Interviewer: A tryptophan sits just ahead of two cysteines separated by a pair of prolines, and it marks the site on our target, a thioredoxin domain-containing protein from Metakinetoplastina.

The target sequence is: MSGLKRFFPYTTSFLKGSATDITLPTLAGKTFFFYFSASWCPPCRGFTPQLVEFYQAHAEAKNFEVMLISWDESAEDFREYYAKMPWLALPFEDRKGMEFLKTGFKVESIPTLIGVNADTGKIITTGARSSVVKDPEGKGFPWPDAPEKL

The starting design, a 67-residue minibinder, is: SREKRRQIRHHERRFLAQLRRAVQWFEDEVRKDPSGEHERELRGLLENWYRLSARELQAKIEAVLRQ

The two are predicted to dock like this:
């Protein structure tokens, strides 16, 4: 069983591009990032292209995956925004799952990028948004900084 | 055509909805930062991204605060 299952009480199949059948076992061995974002958010609009460049340069070699957790308020806004991204997404319809993740990680601001170990579910980093900007070559990847009491 | 005009009005409504949500986000961020250190930067981001003057942005902020 994937260490990610505890994070997704309502969804078992995720998006990647036009595919709708991505499942958690396919993520085994990866560093997994939750990307909390929205199309209406000005700093998100600036950060997303930087994350796309980082993902395109490093995702395969460093064996990581990203999932959009969208705070967009309409399916149309979600689809248009997600179309700019090469990674996974939580289906827009799972608003309860989005709120579950927001509450569980105590996400108070976006953009937020949180890295976990896909096999164990342990949090590695809560500051990956800054790390992508400061370390575009990924020299410190996966940037462990998680608090002890997680 | 009718269809093209409908699409233009639809896009305008979506732009305004996104702007309203972004302004609400701005007000929440300002409230979280009692020093006000980053407020000018956040205003600049809104102005640039939504192509607003400082006066237009201030009017939108005030409209959101009245609700």
């Amino acid at each position: 069983m994937s260490g990610l299952k505890r994070f997704f009480p309502y969804t078992t199949s995720f998006l990647k591009g036009s595919a709708t059948d991505i499942t958690l076992p396919t993520l085994a061995g990866k560093t997994f990032f939750f990307y909390f974002s929205a199309s209406w958010c000005p700093p998100c609009r600036g950060f997303t292209p930087q994350l796309v460049e980082f993902y395109q340069a490093h995702a395969e070699a460093k064996n990581f995956e990203v999932m959009l957790i969208s705070w967009d308020e309409s399916a149309e806004d979600f689809r248009e925004y997600y179309a700019k991204m090469p990674w996974l997404a939580l289906p827009f319809e799972d608003r309860k799952g989005m709120e579950f993740l927001k509450t569980g990680f105590k996400v108070e601001s976006i953009p937020t990028l949180i890295g976990v170990n896909a096999d164990t579910g342990k949090i590695i980093t809560t500051g990956a948004r800054s790390s992508v900007v400061k370390d575009p070559e990924g020299k410190g990847f996966p940037w462990p900084d998680a608090p002890e009491k997680l | 055509s009718r269809e093209k005009r409908r699409q233009i009005r639809h896009h305008e409504r979506r732009f305004l909805a996104q702007l309203r949500r972004a302004v609400q986000w701005f007000e929440d961020e300002v409230r979280k930062d009692p020093s006000g250190e980053h407020e000018r930067e956040l205003r600049g981001l809104l102005e640039n991204w939504y192509r607003l003057s400082a006066r237009e942005l201030q009017a939108k902020i005030e409209a959101v605060l009245r609700q």

How do they meet?

Designer: Every structure and outcome here is computed, not measured. The binder's first helix lies across that tryptophan, target W40, and reaches an acidic patch of target E73, E76, D77 and E80. Its second helix contacts target W40, P42 and R45.

Interviewer: What happens with R21->W?

Designer: It is predicted to be very harmful. Binder R21, in the first helix, rests against target W40 and forms a salt bridge with target E73. Tryptophan cannot pair with that charge, which may be why the variant has no reliable placement.

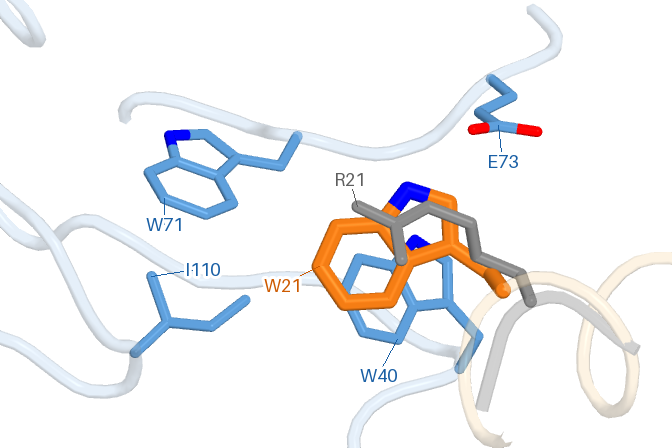
R21->W overlaid on the earlier pose near target W40 and E73, with the old side chain gray, the new one orange and target residues blue. These views use one predicted model apiece and draw its polar contacts as dashes; the text follows the consensus of the predictions, so the two can differ.

Interviewer: And A22->V + E29->R?

Designer: That design comes out far behind the start in the prediction. In the first helix, A22 touches target W40 and E29 hydrogen-bonds to target S109. Valine suits helices less well and arginine reverses a charge, so either could account for the uncertain docking that follows.

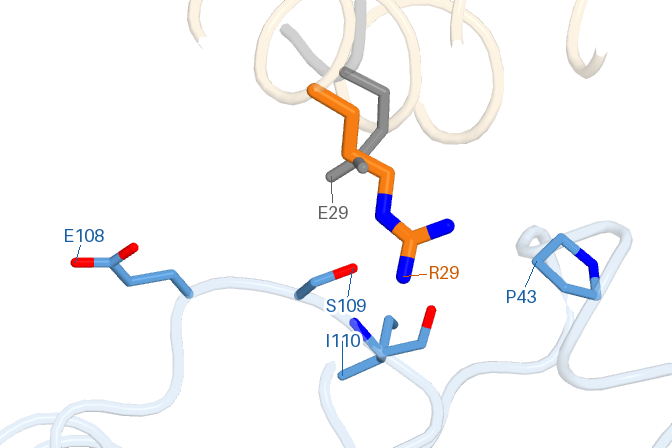
E29->R overlaid on the earlier pose near target E108 and S109.

Interviewer: How does Q18->N + W25->V fare?

Designer: It is predicted to bind more weakly than the start. Along the first helix, Q18 hydrogen-bonds to target D77, while W25 covers target W40, P42 and P43. Both replacements are smaller and may fall short of those partners, but the variant's position is too uncertain to tell.

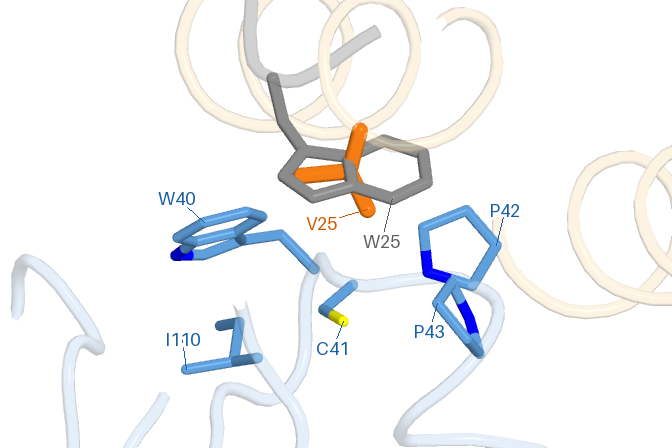
W25->V with target W40, P42 and P43.

Interviewer: What about A22->L?

Designer: The predicted effect is positive, and this becomes the running best. Where alanine touches target W40, leucine lies against target P42, plausibly a good nonpolar match. Elsewhere, binder Q18 and W49 gain hydrogen bonds to target S39, and W49 gains contact with target W40. Hydrogen bonds to target D77, E108 and S109 disappear, so the benefit may reflect a broader shift in fit.

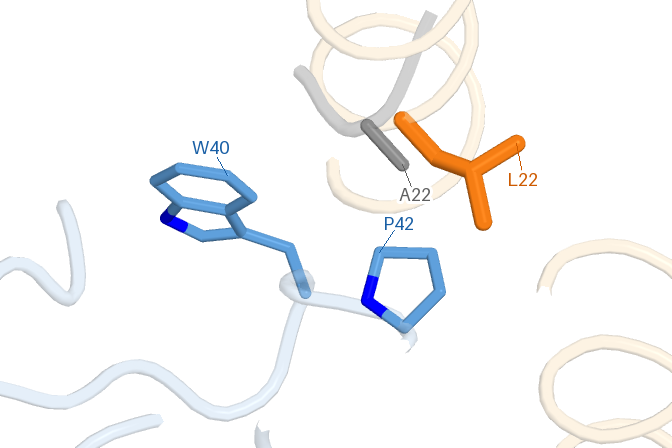
A22->L with target W40 and P42.

Interviewer: With L22 carried forward, what does H10->I + W49->R do?

Designer: Predicted binding is much weaker. H10, in the first helix, hydrogen-bonds to target E76. W49, in the second, bonds to the backbone of target S39 and nestles among target W40, P42 and R45. Isoleucine's side chain cannot hydrogen-bond, and arginine might repel target R45, but their effects cannot be separated.

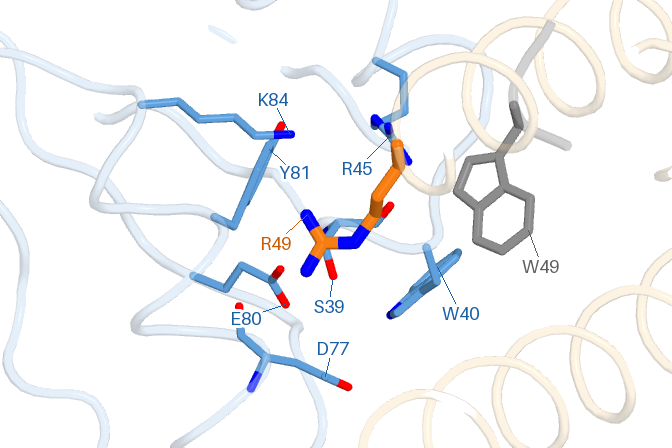
W49->R overlaid on the earlier pose near target S39, W40 and R45.

Interviewer: And Q18->F?

Designer: It falls far behind the running best in the prediction. Binder Q18 lies against target W40 and D77 while hydrogen-bonding to target S39. Phenylalanine has no amide to make that bond, and its bulky ring probably suits the neighboring acid poorly.

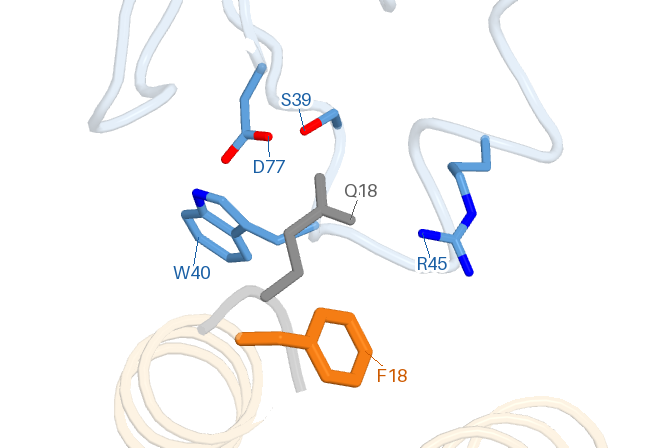
Q18->F with target S39, W40, R45 and D77.

Interviewer: What comes of W49->S + L52->A?

Designer: The predicted effect is strongly negative, with no dependable arrangement of the complex. Serine is too small to replace binder W49 against target W40, P42 and R45. L52, a turn along the second helix, only grazes target R45. I suspect the lost ring, although this pair does not isolate it.

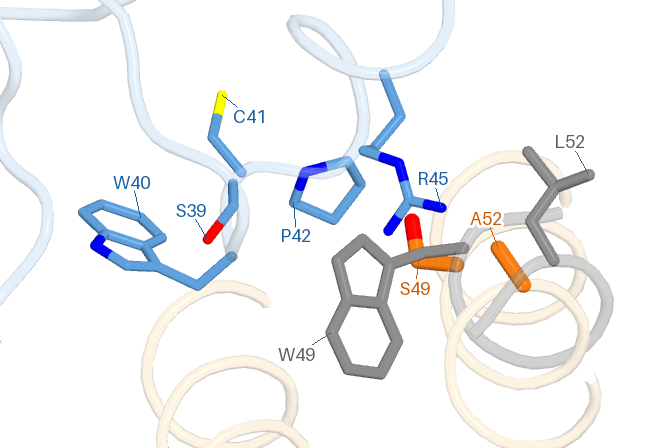
W49->S + L52->A overlaid on the earlier pose near target W40, P42 and R45.

Interviewer: How about L22->K + E56->D?

Designer: Together they are predicted to be very harmful. Binder L22 rests on target P42, and E56, in the second helix, forms salt bridges with target R45 and K84. Lysine would bring charge to a nonpolar contact, while aspartate keeps its predecessor's charge but has less reach. Either might be responsible.

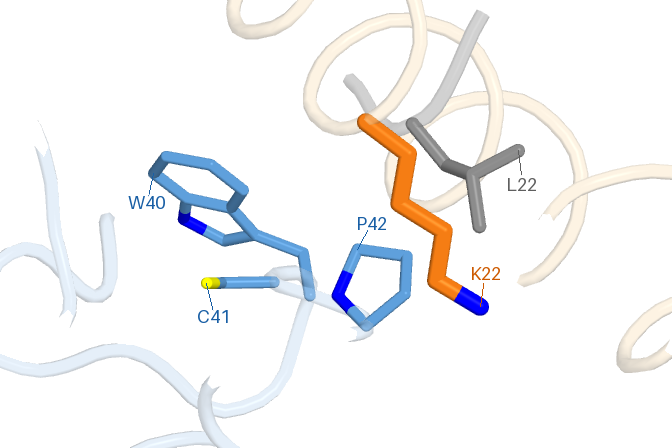
L22->K with target W40, C41 and P42.

Interviewer: What does Q58->R do?

Designer: It is predicted to bind far more weakly. Q58, in the second helix, has no consistent partner on the target, and the variant cannot be placed reliably. The contacts do not explain this result.

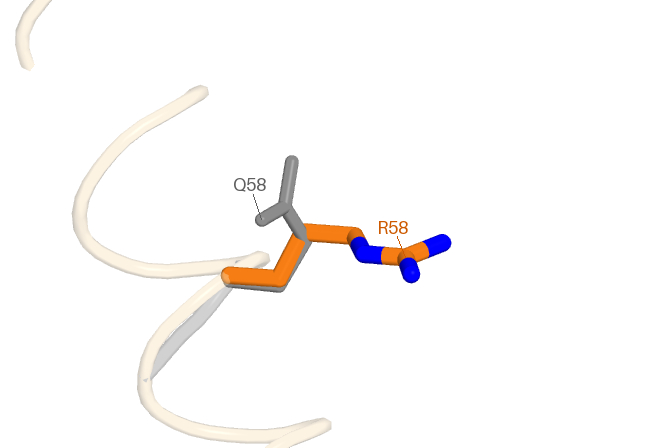
Q58->R overlaid on the earlier pose, with no target residue close enough to draw.

Interviewer: And W25->M + W49->M?

Designer: The prediction puts that design far behind. Binder W25 covers target P42 and P43, and binder W49 combines packing with its bond to target S39. Methionine is hydrophobic but has neither a flat ring nor a side-chain hydrogen-bond donor. That suggests greasiness alone is insufficient at one or both positions.

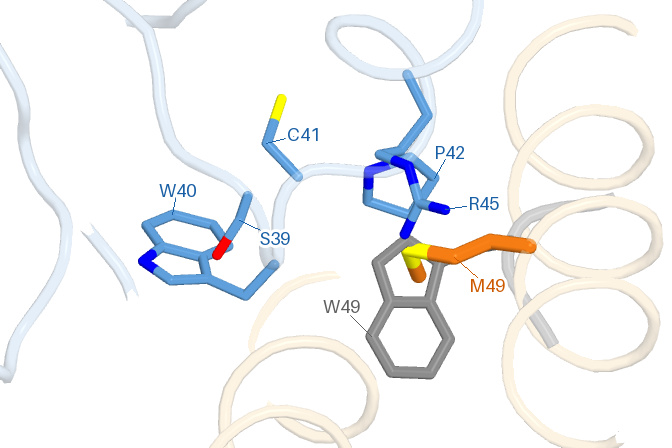
W49->M overlaid on the earlier pose near target S39, W40, P42 and R45.

Interviewer: What is the outcome for A54->S?

Designer: A large negative effect is predicted. A54, in the second helix, makes no lasting contact with the target, so the interface offers no explanation. Serine favors helices less than alanine and might unsettle the binder's fold, but that is conjecture.

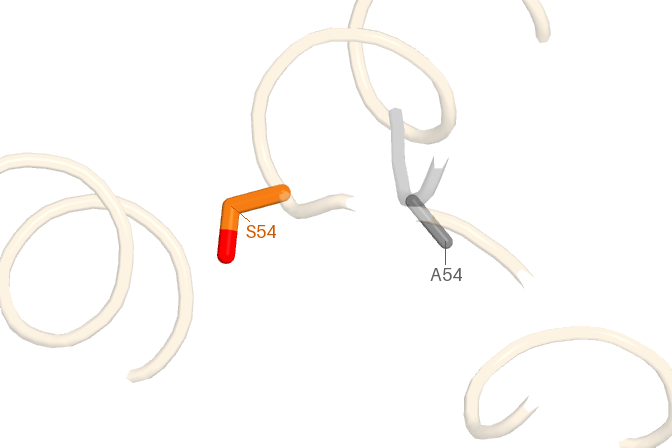
A54->S overlaid on the earlier pose, with no target residue close enough to draw.

Interviewer: How does Q18->L compare?

Designer: It is predicted to bind much more weakly than the running best. Leucine is close to glutamine in size but cannot hydrogen-bond to target S39. Taken with phenylalanine, this points to a need for polarity beside target S39 and D77, more than a simple limit on bulk.

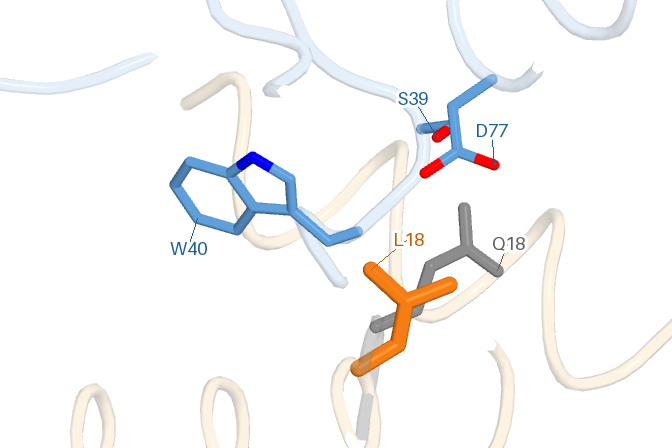
Q18->L overlaid on the earlier pose near target S39, W40 and D77.

Interviewer: And R21->Y?

Designer: That edit is predicted to be very harmful. Tyrosine could in principle lie against target W40 as arginine does, but it gives up the salt bridge to target E73. Both aromatic replacements fare badly, so the positive charge on a long, flexible chain probably matters.

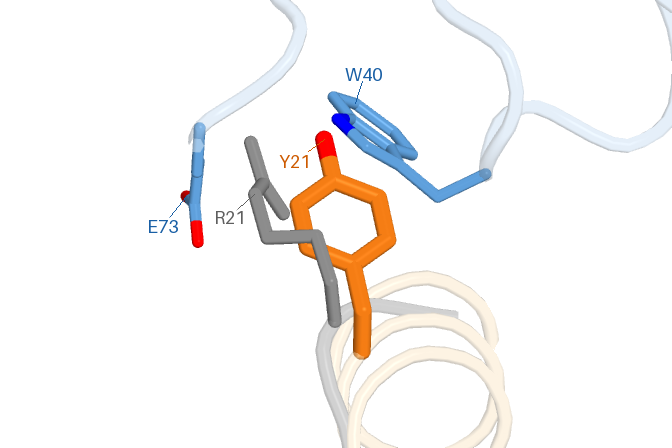
R21->Y overlaid on the earlier pose near target W40 and E73.

Interviewer: What about W49->V?

Designer: It comes out far behind in the prediction, and here binder W49 is the only residue changed. Valine's side chain can neither bond to the backbone of target S39 nor span target W40, P42 and R45. Losing the broad indole ring is a likely cause, consistent with the designs containing arginine, serine or methionine there.

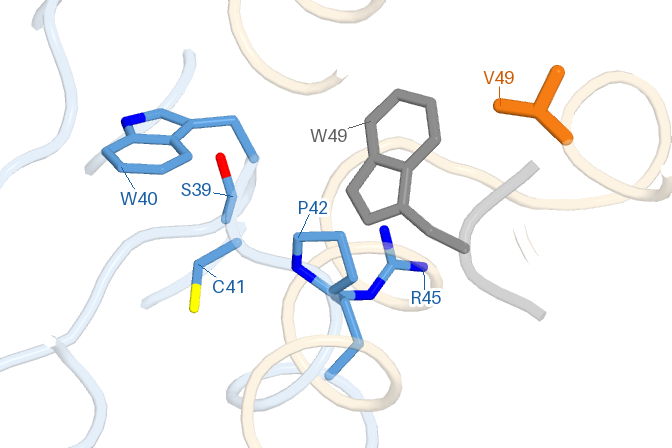
W49->V overlaid on the earlier pose near target S39, W40, P42 and R45.

Interviewer: What happens with L22->A + L52->E?

Designer: This design is predicted to bind much more tightly and becomes the running best. Binder A22 keeps leucine's contact with target P42, and binder Q18 regains its hydrogen bond to target D77. E52, like the leucine before it, only brushes target R45, so its direct contacts do not explain the gain.

Because position 22 is alanine again, the design differs from the start only by L52->E. That edit therefore accounts for the predicted improvement over the start, though we cannot tell whether restoring alanine helps in its presence.

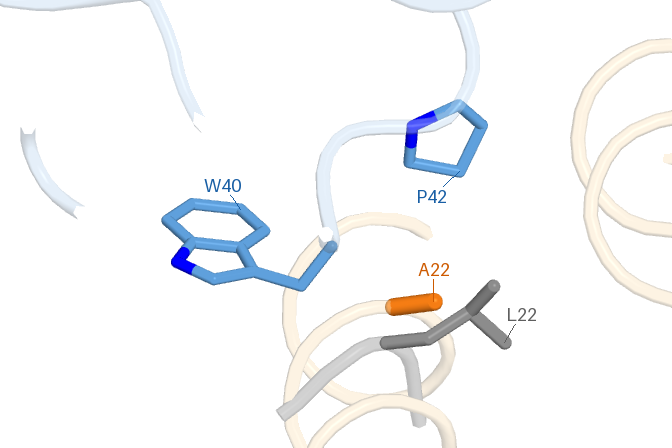
L22->A with target W40 and P42.

Interviewer: From there, what does E52->Q do?

Designer: It is predicted to be harmless, coming out about level, so the running best keeps E52. Glutamine settles against target R45, which glutamate hardly reaches. Since a neutral amide does about as well, negative charge seems unnecessary here, and having a polar side chain in place of leucine may be what counts.

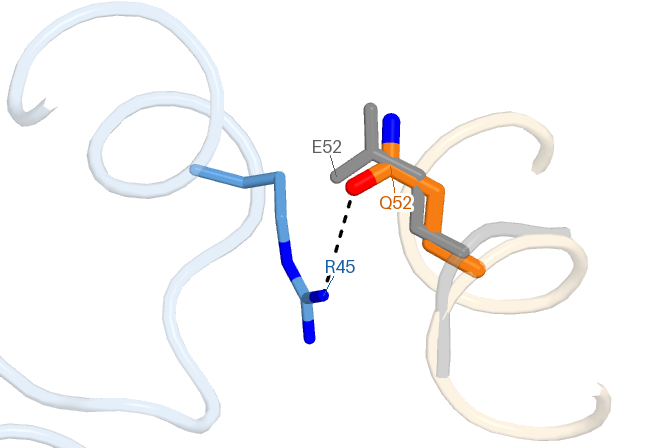
E52->Q with target R45.

Interviewer: Which design is best overall?

Designer: The starting design with L52->E, which comes out far ahead of the start in the prediction and has a confidently modelled interface.

Its sequence is: SREKRRQIRHHERRFLAQLRRAVQWFEDEVRKDPSGEHERELRGLLENWYRESARELQAKIEAVLRQ

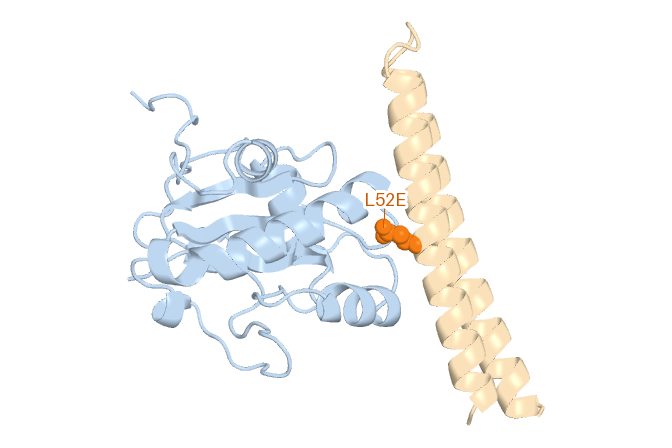
The final complex, with the target pale blue, the binder pale orange and the side chain changed by L52->E as orange spheres.

Interviewer: What does this target want from a binder?

Designer: The predictions favor broad rings against the target's tryptophan and prolines. Binder W49 has the clearest support, meeting target W40, P42 and R45 while bonding to the backbone of target S39. Binder W25 covers target P42 and P43, though it is never edited alone. Nearby, binder position 22 accommodates alanine or leucine.

Around that core, they favor matched polar groups: binder Q18 bonding to target S39 and D77, and binder R21 pairing with target E73. At binder position 52, glutamate or glutamine is preferred to leucine. The final model also pairs binder H10 with target E76, binder R14 with target E76, D77 and E80, binder S53 with target R45, binder E56 with target R45 and K84, and binder K60 with target E80, although no edit isolates these contributions.

The predictions argue against aromatic residues at binder position 21, hydrophobic ones at 18, and giving up the tryptophan at 49. They also disfavor A54->S and Q58->R, so a position without steady target contacts is not necessarily free to change.